The target was a DNA-binding MarR family transcriptional regulator from Hyphomicrobiales.

Target sequence: MSAVSAPEPAYRLDEQVGFVLRQVQQRHTGIFAAAFGDDMTPTQWSALVRLAEAGECSQNHLGRLIATDVATIKGIADRLIRRGLVETRADPADRRRLLLRLTEAGHDAYRTRAATALDVSSETLAPLSKTEQATLLRLLDRLR

Starting minibinder: SDEAYVERLASRSAEEFRALVERNAGPSLEKLREALPPGASPEEIYAAAKERYGDFALFIFFLFDAYLLALRGSGKEERRRRAREYFRRFRQ

The two are predicted to dock like this:
Amino acid sequence: MSAVSAPEPAYRLDEQVGFVLRQVQQRHTGIFAAAFGDDMTPTQWSALVRLAEAGECSQNHLGRLIATDVATIKGIADRLIRRGLVETRADPADRRRLLLRLTEAGHDAYRTRAATALDVSSETLAPLSKTEQATLLRLLDRLR
Amino acid sequence: SDEAYVERLASRSAEEFRALVERNAGPSLEKLREALPPGASPEEIYAAAKERYGDFALFIFFLFDAYLLALRGSGKEERRRRAREYFRRFRQ
Repeated sequence: MSAVSAPEPAYRLDEQVGFVLRQVQQRHTGIFAAAFGDDMTPTQWSALVRLAEAGECSQNHLGRLIATDVATIKGIADRLIRRGLVETRADPADRRRLLLRLTEAGHDAYRTRAATALDVSSETLAPLSKTEQATLLRLLDRLR
Repeated sequence: SDEAYVERLASRSAEEFRALVERNAGPSLEKLREALPPGASPEEIYAAAKERYGDFALFIFFLFDAYLLALRGSGKEERRRRAREYFRRFRQ
């Protein structure tokens, strides 16, 4: 009786893009947490960056800029306000709407933590050559 | 503007500035320092910052230089003067 190898599975999880992307995202999240500690999450950082770029915007618009839902963006904004990094003011064009913007402390956090955030990206991509990194980002952009 | 913001930041006491930088950028500035030889010129430091941090290079270079000055006990006026010099020198 000869030894028979197990048949090759018809569905290979390690070849499924969703599974692979989740593992890569876990790598990134771990590196981000090691660099930022309990300071903030990637989505909180994304919110700070988008506010720095836009200057000011509504909470729902910010949610769209960082690709998160209404409930999640409210939680993010509330935490950044409690930390004194973000403040609100009434929208002069629509008094029922609040606009978010960075405080002085928020601008400090953005500018002084930007190097840390760039180092997180570099470490996440470090197994790849510079050419491979550029290709990866270009290909991922085509999927968005 | 970025220059006006940097000048306000540099106007803090040396202790406040040092604490802010260490808290927010310390590990990144240390990595930049480790990549440089002793006695690196301002141009060499800026070039290393540019390679590592791209469009943030001038701001990171300012933080790096001002942080080193704060460690030596330099006053805020010296940090502000050097910030203005380096913004003019490297933004061209």

All structures and binding effects described here are computed predictions, not experimental measurements.

## Design 1: Lys31→Tyr

Lys31→Tyr, in the binder's third helix, was predicted to be damaging. The lysine had only grazed the target's Asp119, yet with tyrosine the binder could not be placed reliably. A positive charge near that aspartate may have helped even without a salt bridge. The starting sequence remained the template, meaning the best design so far, on which the next edits were made.

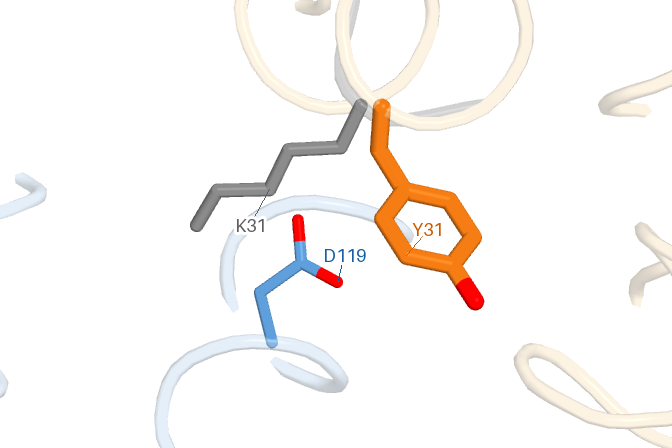
Lys31→Tyr beside target Asp119, with the old side chain in gray, the new one in orange and the target in blue. Dashes in these pictures mark polar contacts in a single prediction; the discussion ignores those that don't recur across predictions.

## Design 2: Leu63→Arg

Leu63→Arg, in helix 5, was predicted to be tolerated, with no clear gain or loss. Like leucine, arginine packed against target Thr112, and it added a hydrogen bond to that residue's backbone. Elsewhere, binder Tyr5 moved its hydrogen bond from target Asp108 to Thr112. Binder Arg12 lost its salt bridges to target Glu104 and Asp108, while binder Arg8 leaned on the former and paired with the latter. These changes may have cancelled out, and the edit was not kept.

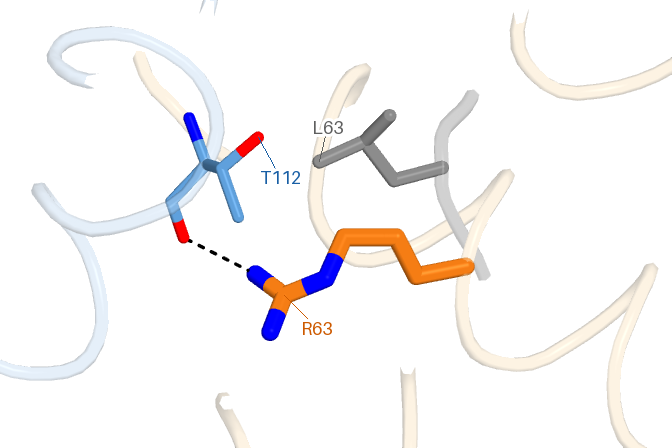
Leu63→Arg next to target Thr112.

## Design 3: Tyr53→Arg

The predicted effect of Tyr53→Arg, in helix 4, was negative. Tyrosine had rested against target Ala115, Leu118 and Asp119 and hydrogen-bonded to the aspartate. Arginine could in principle pair with that acid, but no dependable complex emerged, perhaps because a flexible, charged chain covers nonpolar neighbours less well than a ring.

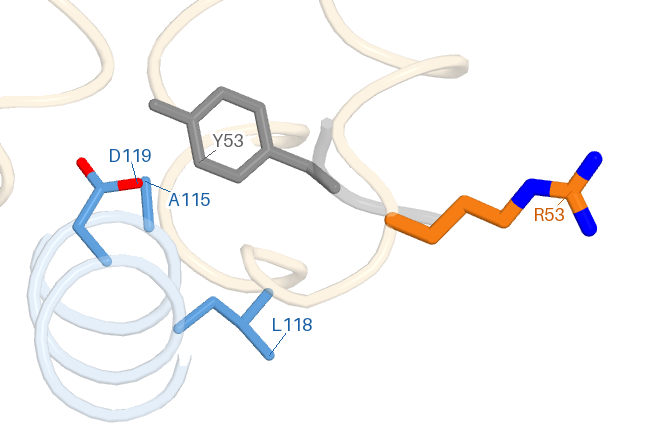
Tyr53→Arg overlaid on the template's pose, with target Ala115, Leu118 and Asp119.

## Design 4: Ala25→Met/Lys31→Tyr/Ile60→Leu

Ala25→Met/Lys31→Tyr/Ile60→Leu gave a predicted loss. In the template, loop residue Ala25 brushed target Thr112 and Thr116, and Ile60 in helix 5 sat against target Ala115. The variant's placement was too uncertain to show new contacts. Lys31→Tyr had already been unfavorable alone, so the other two edits could not be judged.

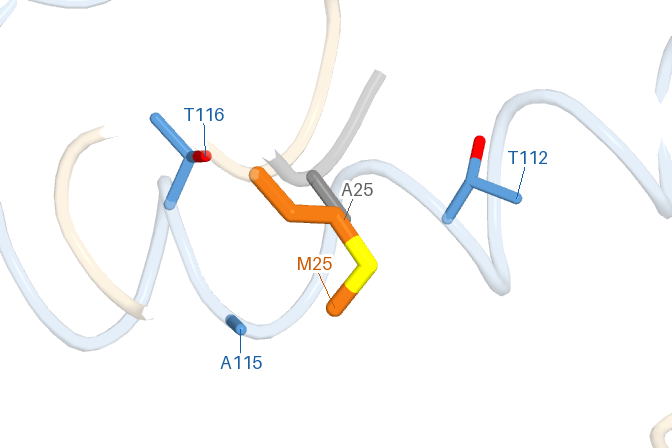
Ala25→Met near target Thr112, Ala115 and Thr116.

## Design 5: Leu20→Phe/Arg52→Trp/Phe56→Glu

With Leu20→Phe/Arg52→Trp/Phe56→Glu, the design was less likely to bind, by the model. Leu20 in helix 2 had only skimmed target Asp108, but Arg52 in helix 4 had formed a salt bridge with target Asp119, and loop residue Phe56 had covered target Tyr110, Ala114 and Leu118. Removing the charge pair or bringing an acid to that nonpolar patch could explain why no clear binding mode appeared.

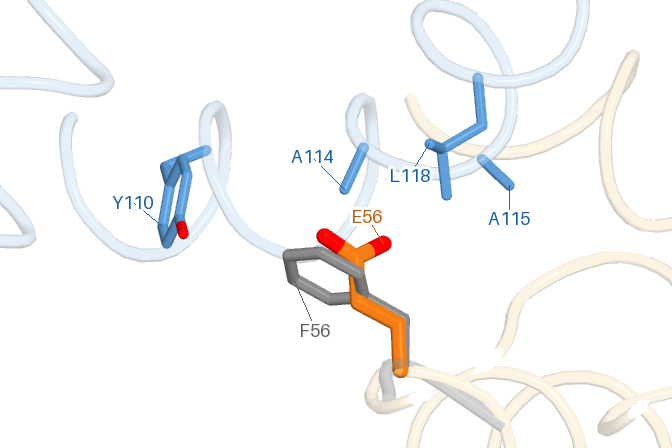
Phe56→Glu superimposed on the template's pose, facing target Tyr110, Ala114 and Leu118.

## Design 6: Ser28→Asp

Ser28→Asp, in helix 3, was predicted to destabilize the complex. Serine had fitted against target Ala115 and hydrogen-bonded to Asp119 and to both the side chain and backbone of Thr116. The variant had no trustworthy placement. Aspartate is larger, lacks the hydroxyl donor and would face another acid, so it probably suited this spot poorly.

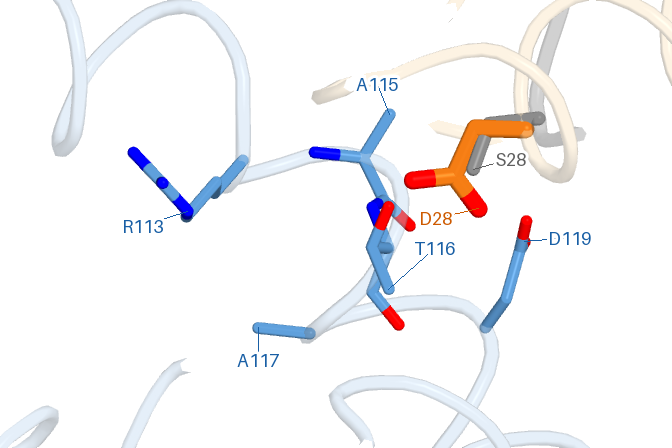
Ser28→Asp laid onto the template's pose, among target Ala115, Thr116 and Asp119.

## Design 7: Asn24→Ser/Arg52→Ser/Tyr53→Leu

Asn24→Ser/Arg52→Ser/Tyr53→Leu was predicted to be damaging. Asn24 in helix 2 had packed against and hydrogen-bonded to target Thr112 and Arg113, while its backbone bonded to Thr116. Serine shortened that reach, and the other edits removed the charge and hydroxyl that engaged target Asp119. The docking became uncertain, and no single edit could be blamed.

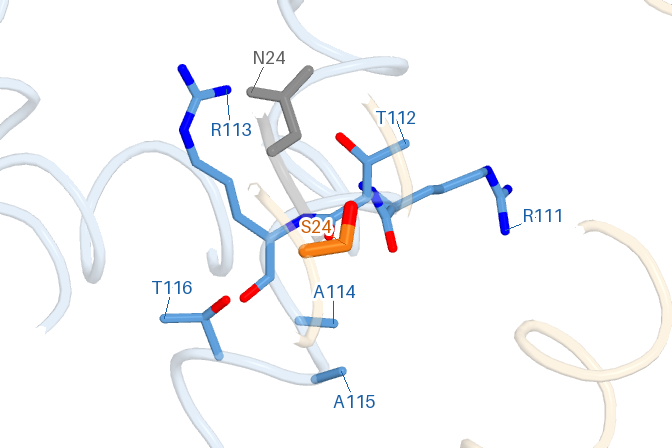
Asn24→Ser on the template's pose, alongside target Thr112, Arg113 and Thr116.

## Design 8: Tyr53→His

Tyr53→His produced a predicted loss. Histidine kept an aromatic ring capable of hydrogen bonding, but the binder no longer had a well-defined position. Being shorter and more polar than tyrosine, it may have been unable to cover target Ala115 and Leu118 while also reaching Asp119.

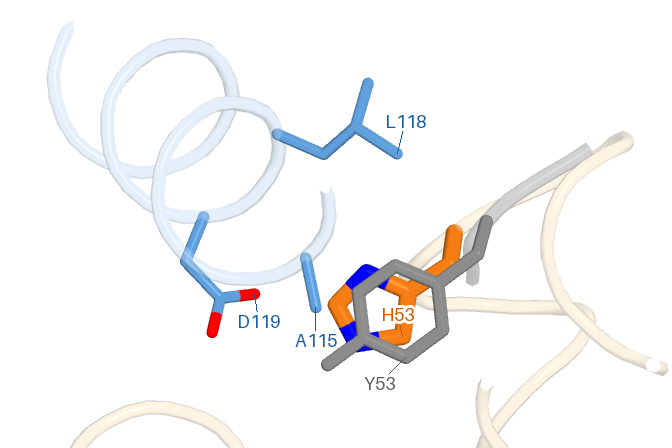
Tyr53→His with target Ala115, Leu118 and Asp119.

## Design 9: Phe56→Val

Phe56→Val was predicted to be advantageous. The phenyl ring had lain against target Tyr110, Ala114 and Leu118, whereas valine only grazed Leu118, so the contacts did not explain the gain. One possibility is that the binder's loop accommodated a compact nonpolar residue more easily. This design became the template.

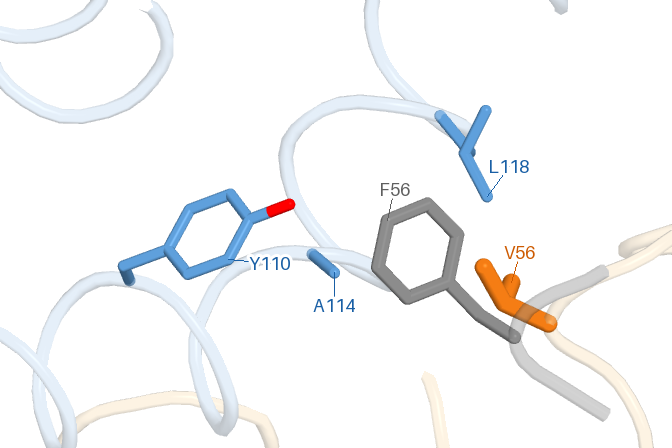
Phe56→Val opposite target Tyr110, Ala114 and Leu118.

## Design 10: Ala25→Ser/Glu51→Tyr/Tyr53→Ile

The predicted effect of Ala25→Ser/Glu51→Tyr/Tyr53→Ile was strongly negative, and the model settled on no reliable arrangement. Ala25 had touched the target only lightly, and Glu51 in helix 4 had made no lasting contact. Given the earlier single edits, losing Tyr53's ring and its hydrogen bond to target Asp119 was the likeliest cause, though it was not isolated here.

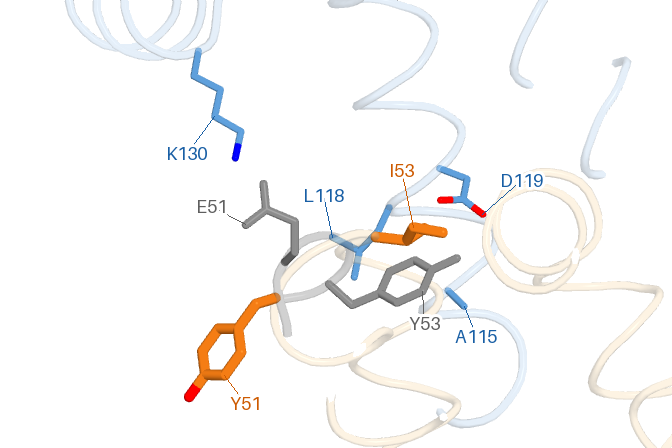
Glu51→Tyr/Tyr53→Ile overlaid on the template's pose, with target Ala115, Leu118, Asp119 and Lys130.

## Design 11: Tyr5→Trp/Arg8→Ser/Tyr53→Ser

Tyr5→Trp/Arg8→Ser/Tyr53→Ser made the design far less likely to bind, by the model. In the template's first helix, Tyr5 hydrogen-bonded to target Asp108 and lay against Arg111, while binder Arg8 formed a salt bridge with target Glu104. The serines could replace neither that charge nor the broad surface of Tyr53. Without a credible complex, tryptophan's own effect could not be read.

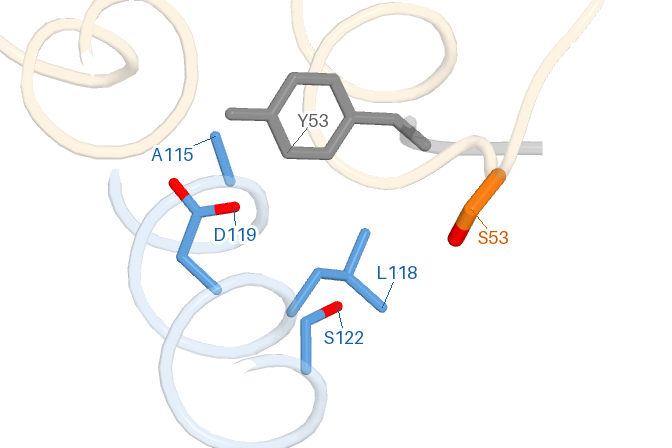
Tyr53→Ser placed on the template's pose, near target Ala115, Leu118 and Asp119.

## Design 12: Tyr5→Trp

Tyr5→Trp alone was predicted to stabilize the complex. Tryptophan gave up the hydrogen bond to target Asp108, but packed against both Asp108 and Arg111 and hydrogen-bonded to Thr112. Its broader ring and NH donor plausibly suited this surface better.

Nearby, the backbone of binder Ser1 bonded to target Arg111. Binder Arg8 gained a salt bridge to target Asp108, though it also approached the like-charged Arg111. Binder Arg12 lost its bridge to Asp108, and binder Leu20 its packing against Asp108 and Thr112. The edit was carried forward, suggesting that the serines had caused the loss in design 11.

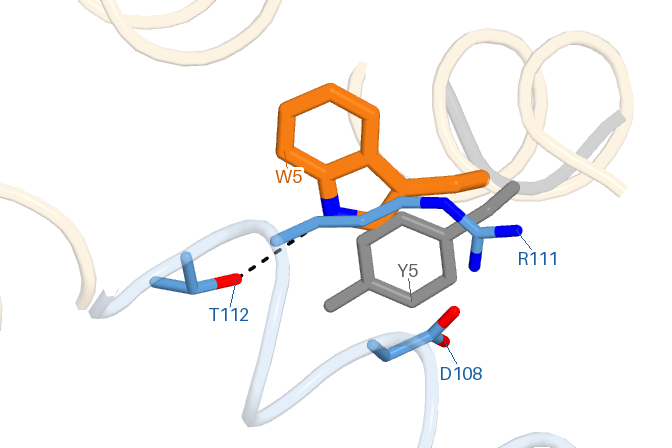
Tyr5→Trp with target Asp108, Arg111 and Thr112, the old binder laid onto the new pose.

## Design 13: Leu9→Met/Ala25→Val/Leu68→Glu

Leu9→Met/Ala25→Val/Leu68→Glu brought a predicted gain. Met9 in helix 1 just reached target Thr112, and Val25 added a light touch on target Ala115 to those on Thr112 and Thr116. Binder Ser28 gained a hydrogen bond to the Ala115 backbone, while position 68 in helix 5 had no steady target contact before or after. A snugger fit around the loop may have helped, but the credit could not be divided. All three edits entered the template.

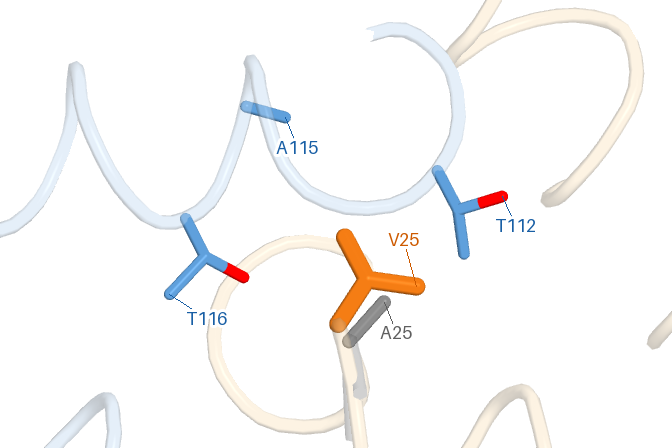
Ala25→Val beside target Thr112, Ala115 and Thr116.

## Design 14: Met9→Leu/Leu58→Pro/Ile60→Val

For Met9→Leu/Leu58→Pro/Ile60→Val, the predicted effect was positive. The restored Leu9 skimmed target Thr112 as methionine had, Val60 touched target Ala115 more lightly than isoleucine, and position 58 still made no lasting target contact. None of this accounted for the gain. Proline often fits the first turn of a helix, so it may have shaped the start of helix 5. This design became the template.

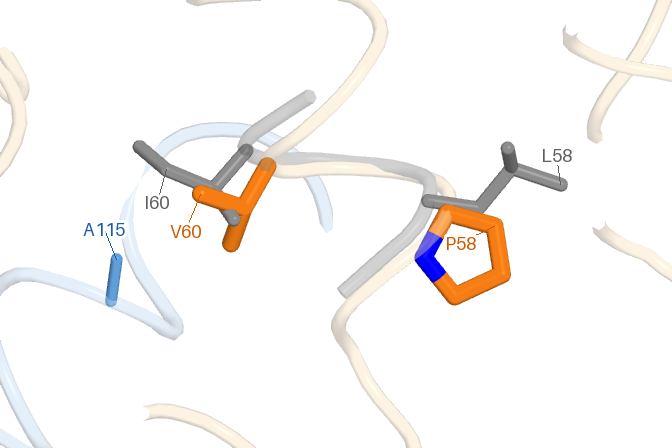
Leu58→Pro/Ile60→Val with target Ala115.

## Design 15: Asp2→Arg/Trp5→Tyr/Val56→Asp

Asp2→Arg/Trp5→Tyr/Val56→Asp was predicted to be severely damaging, leaving the binder's position unresolved. Asp2 in helix 1 had formed a salt bridge with target Arg111, which arginine would be expected to repel. Tyr5 undid an earlier gain, and Asp56 put a charge where valine now nestled against target Ala114. Any of these could have contributed.

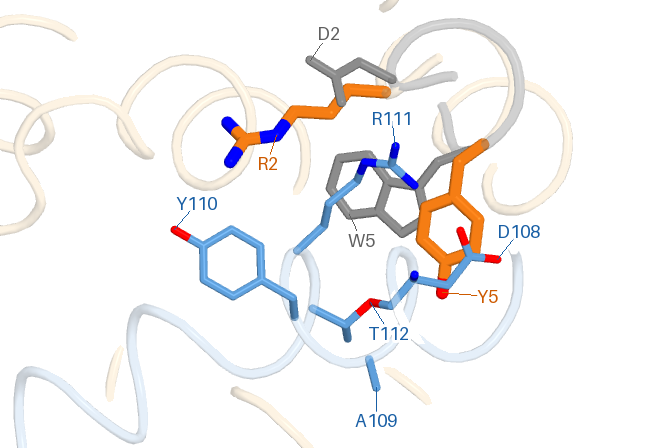
Asp2→Arg/Trp5→Tyr superimposed on the template's pose, near target Asp108, Arg111 and Thr112.

## Design 16: Tyr53→Met/Phe59→Tyr/Leu63→Met

Tyr53→Met/Phe59→Tyr/Leu63→Met led to a large predicted loss, with no convincing docked structure. In helix 5, Phe59 had rested against target Tyr110 and Arg111, and Leu63 against target Thr112. Their replacements were fairly conservative, so suspicion fell mainly on Met53, which had no ring and no hydroxyl to offer target Asp119.

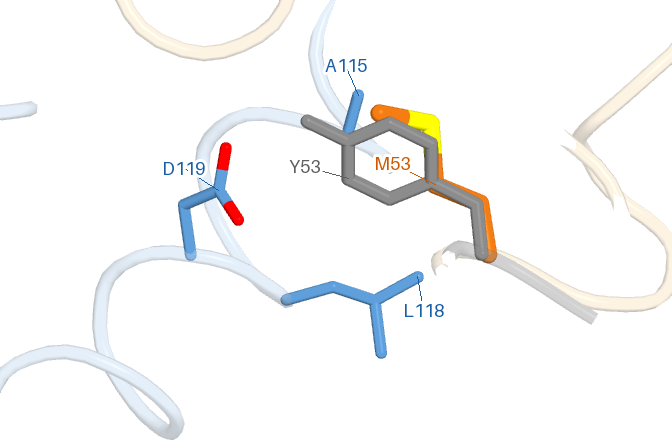
Tyr53→Met on the template's pose, facing target Ala115, Leu118 and Asp119.

## Design 17: Asp2→Lys/Arg52→Met/Leu63→Phe

Asp2→Lys/Arg52→Met/Leu63→Phe was predicted to destabilize the complex greatly. Lys2 only grazed target Arg111 and Met52 lost contact with target Asp119, so both salt bridges disappeared. Phe63 still packed against target Thr112, but binder Ser28 no longer did so against target Ala115. Binder Lys31 picked up a bridge to Asp119, apparently without compensating. The lost charge pairs were the simplest explanation, though the bulk of Phe63 may also have mattered.

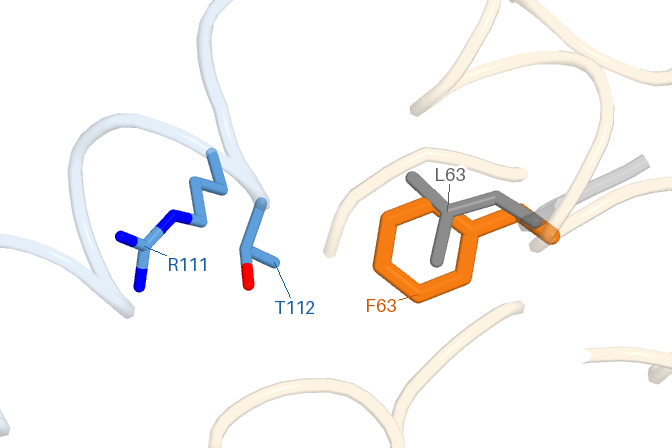
Leu63→Phe next to target Arg111 and Thr112.

## What this target wants from a binder

Design 14 was the best overall and, by the model, far more likely to bind than the start. It carried Tyr5→Trp/Ala25→Val/Phe56→Val/Leu58→Pro/Ile60→Val/Leu68→Glu.

Final sequence: SDEAWVERLASRSAEEFRALVERNVGPSLEKLREALPPGASPEEIYAAAKERYGDVAPFVFFLFDAYELALRGSGKEERRRRAREYFRRFRQ

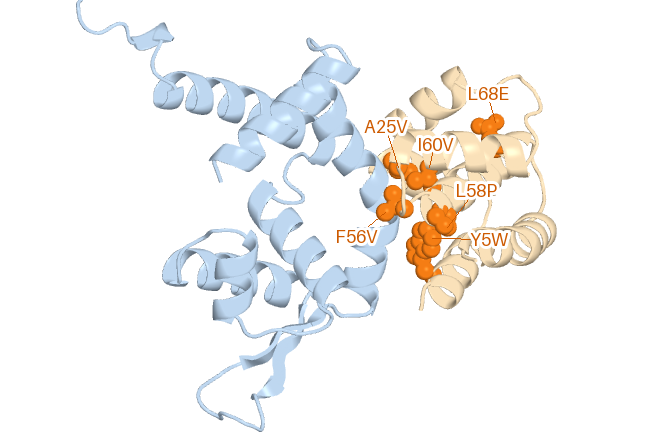
The final complex, with the target in pale blue, the binder in pale orange and side chains that differ from the start as orange spheres.

The predictions favored a binder that matched the charges along the target's helical surface from Glu104 to Asp119. In the confidently modelled final interface, binder Asp2 paired with target Arg111, binder Arg8 with Glu104 and Asp108, and binder Arg52 with Asp119. Binder Asn24 and Ser28 supplied close hydrogen bonds, while Phe59 and Leu63 provided nonpolar packing.

Single edits gave the clearest preferences in the binder: tryptophan over tyrosine at 5, a small hydroxyl over an acid at 28, lysine over tyrosine at 31, tyrosine at 53, and compact valine over phenylalanine at 56. Position 63 tolerated arginine, and Val25, Pro58, Val60 and Glu68 were supported only in combination.

The predictions argued most consistently against replacing Tyr53, since every design that did so fared worse. On the weaker evidence of combined edits, they also disfavored a positive charge at 2, an acid at 56 and the removal of Arg52.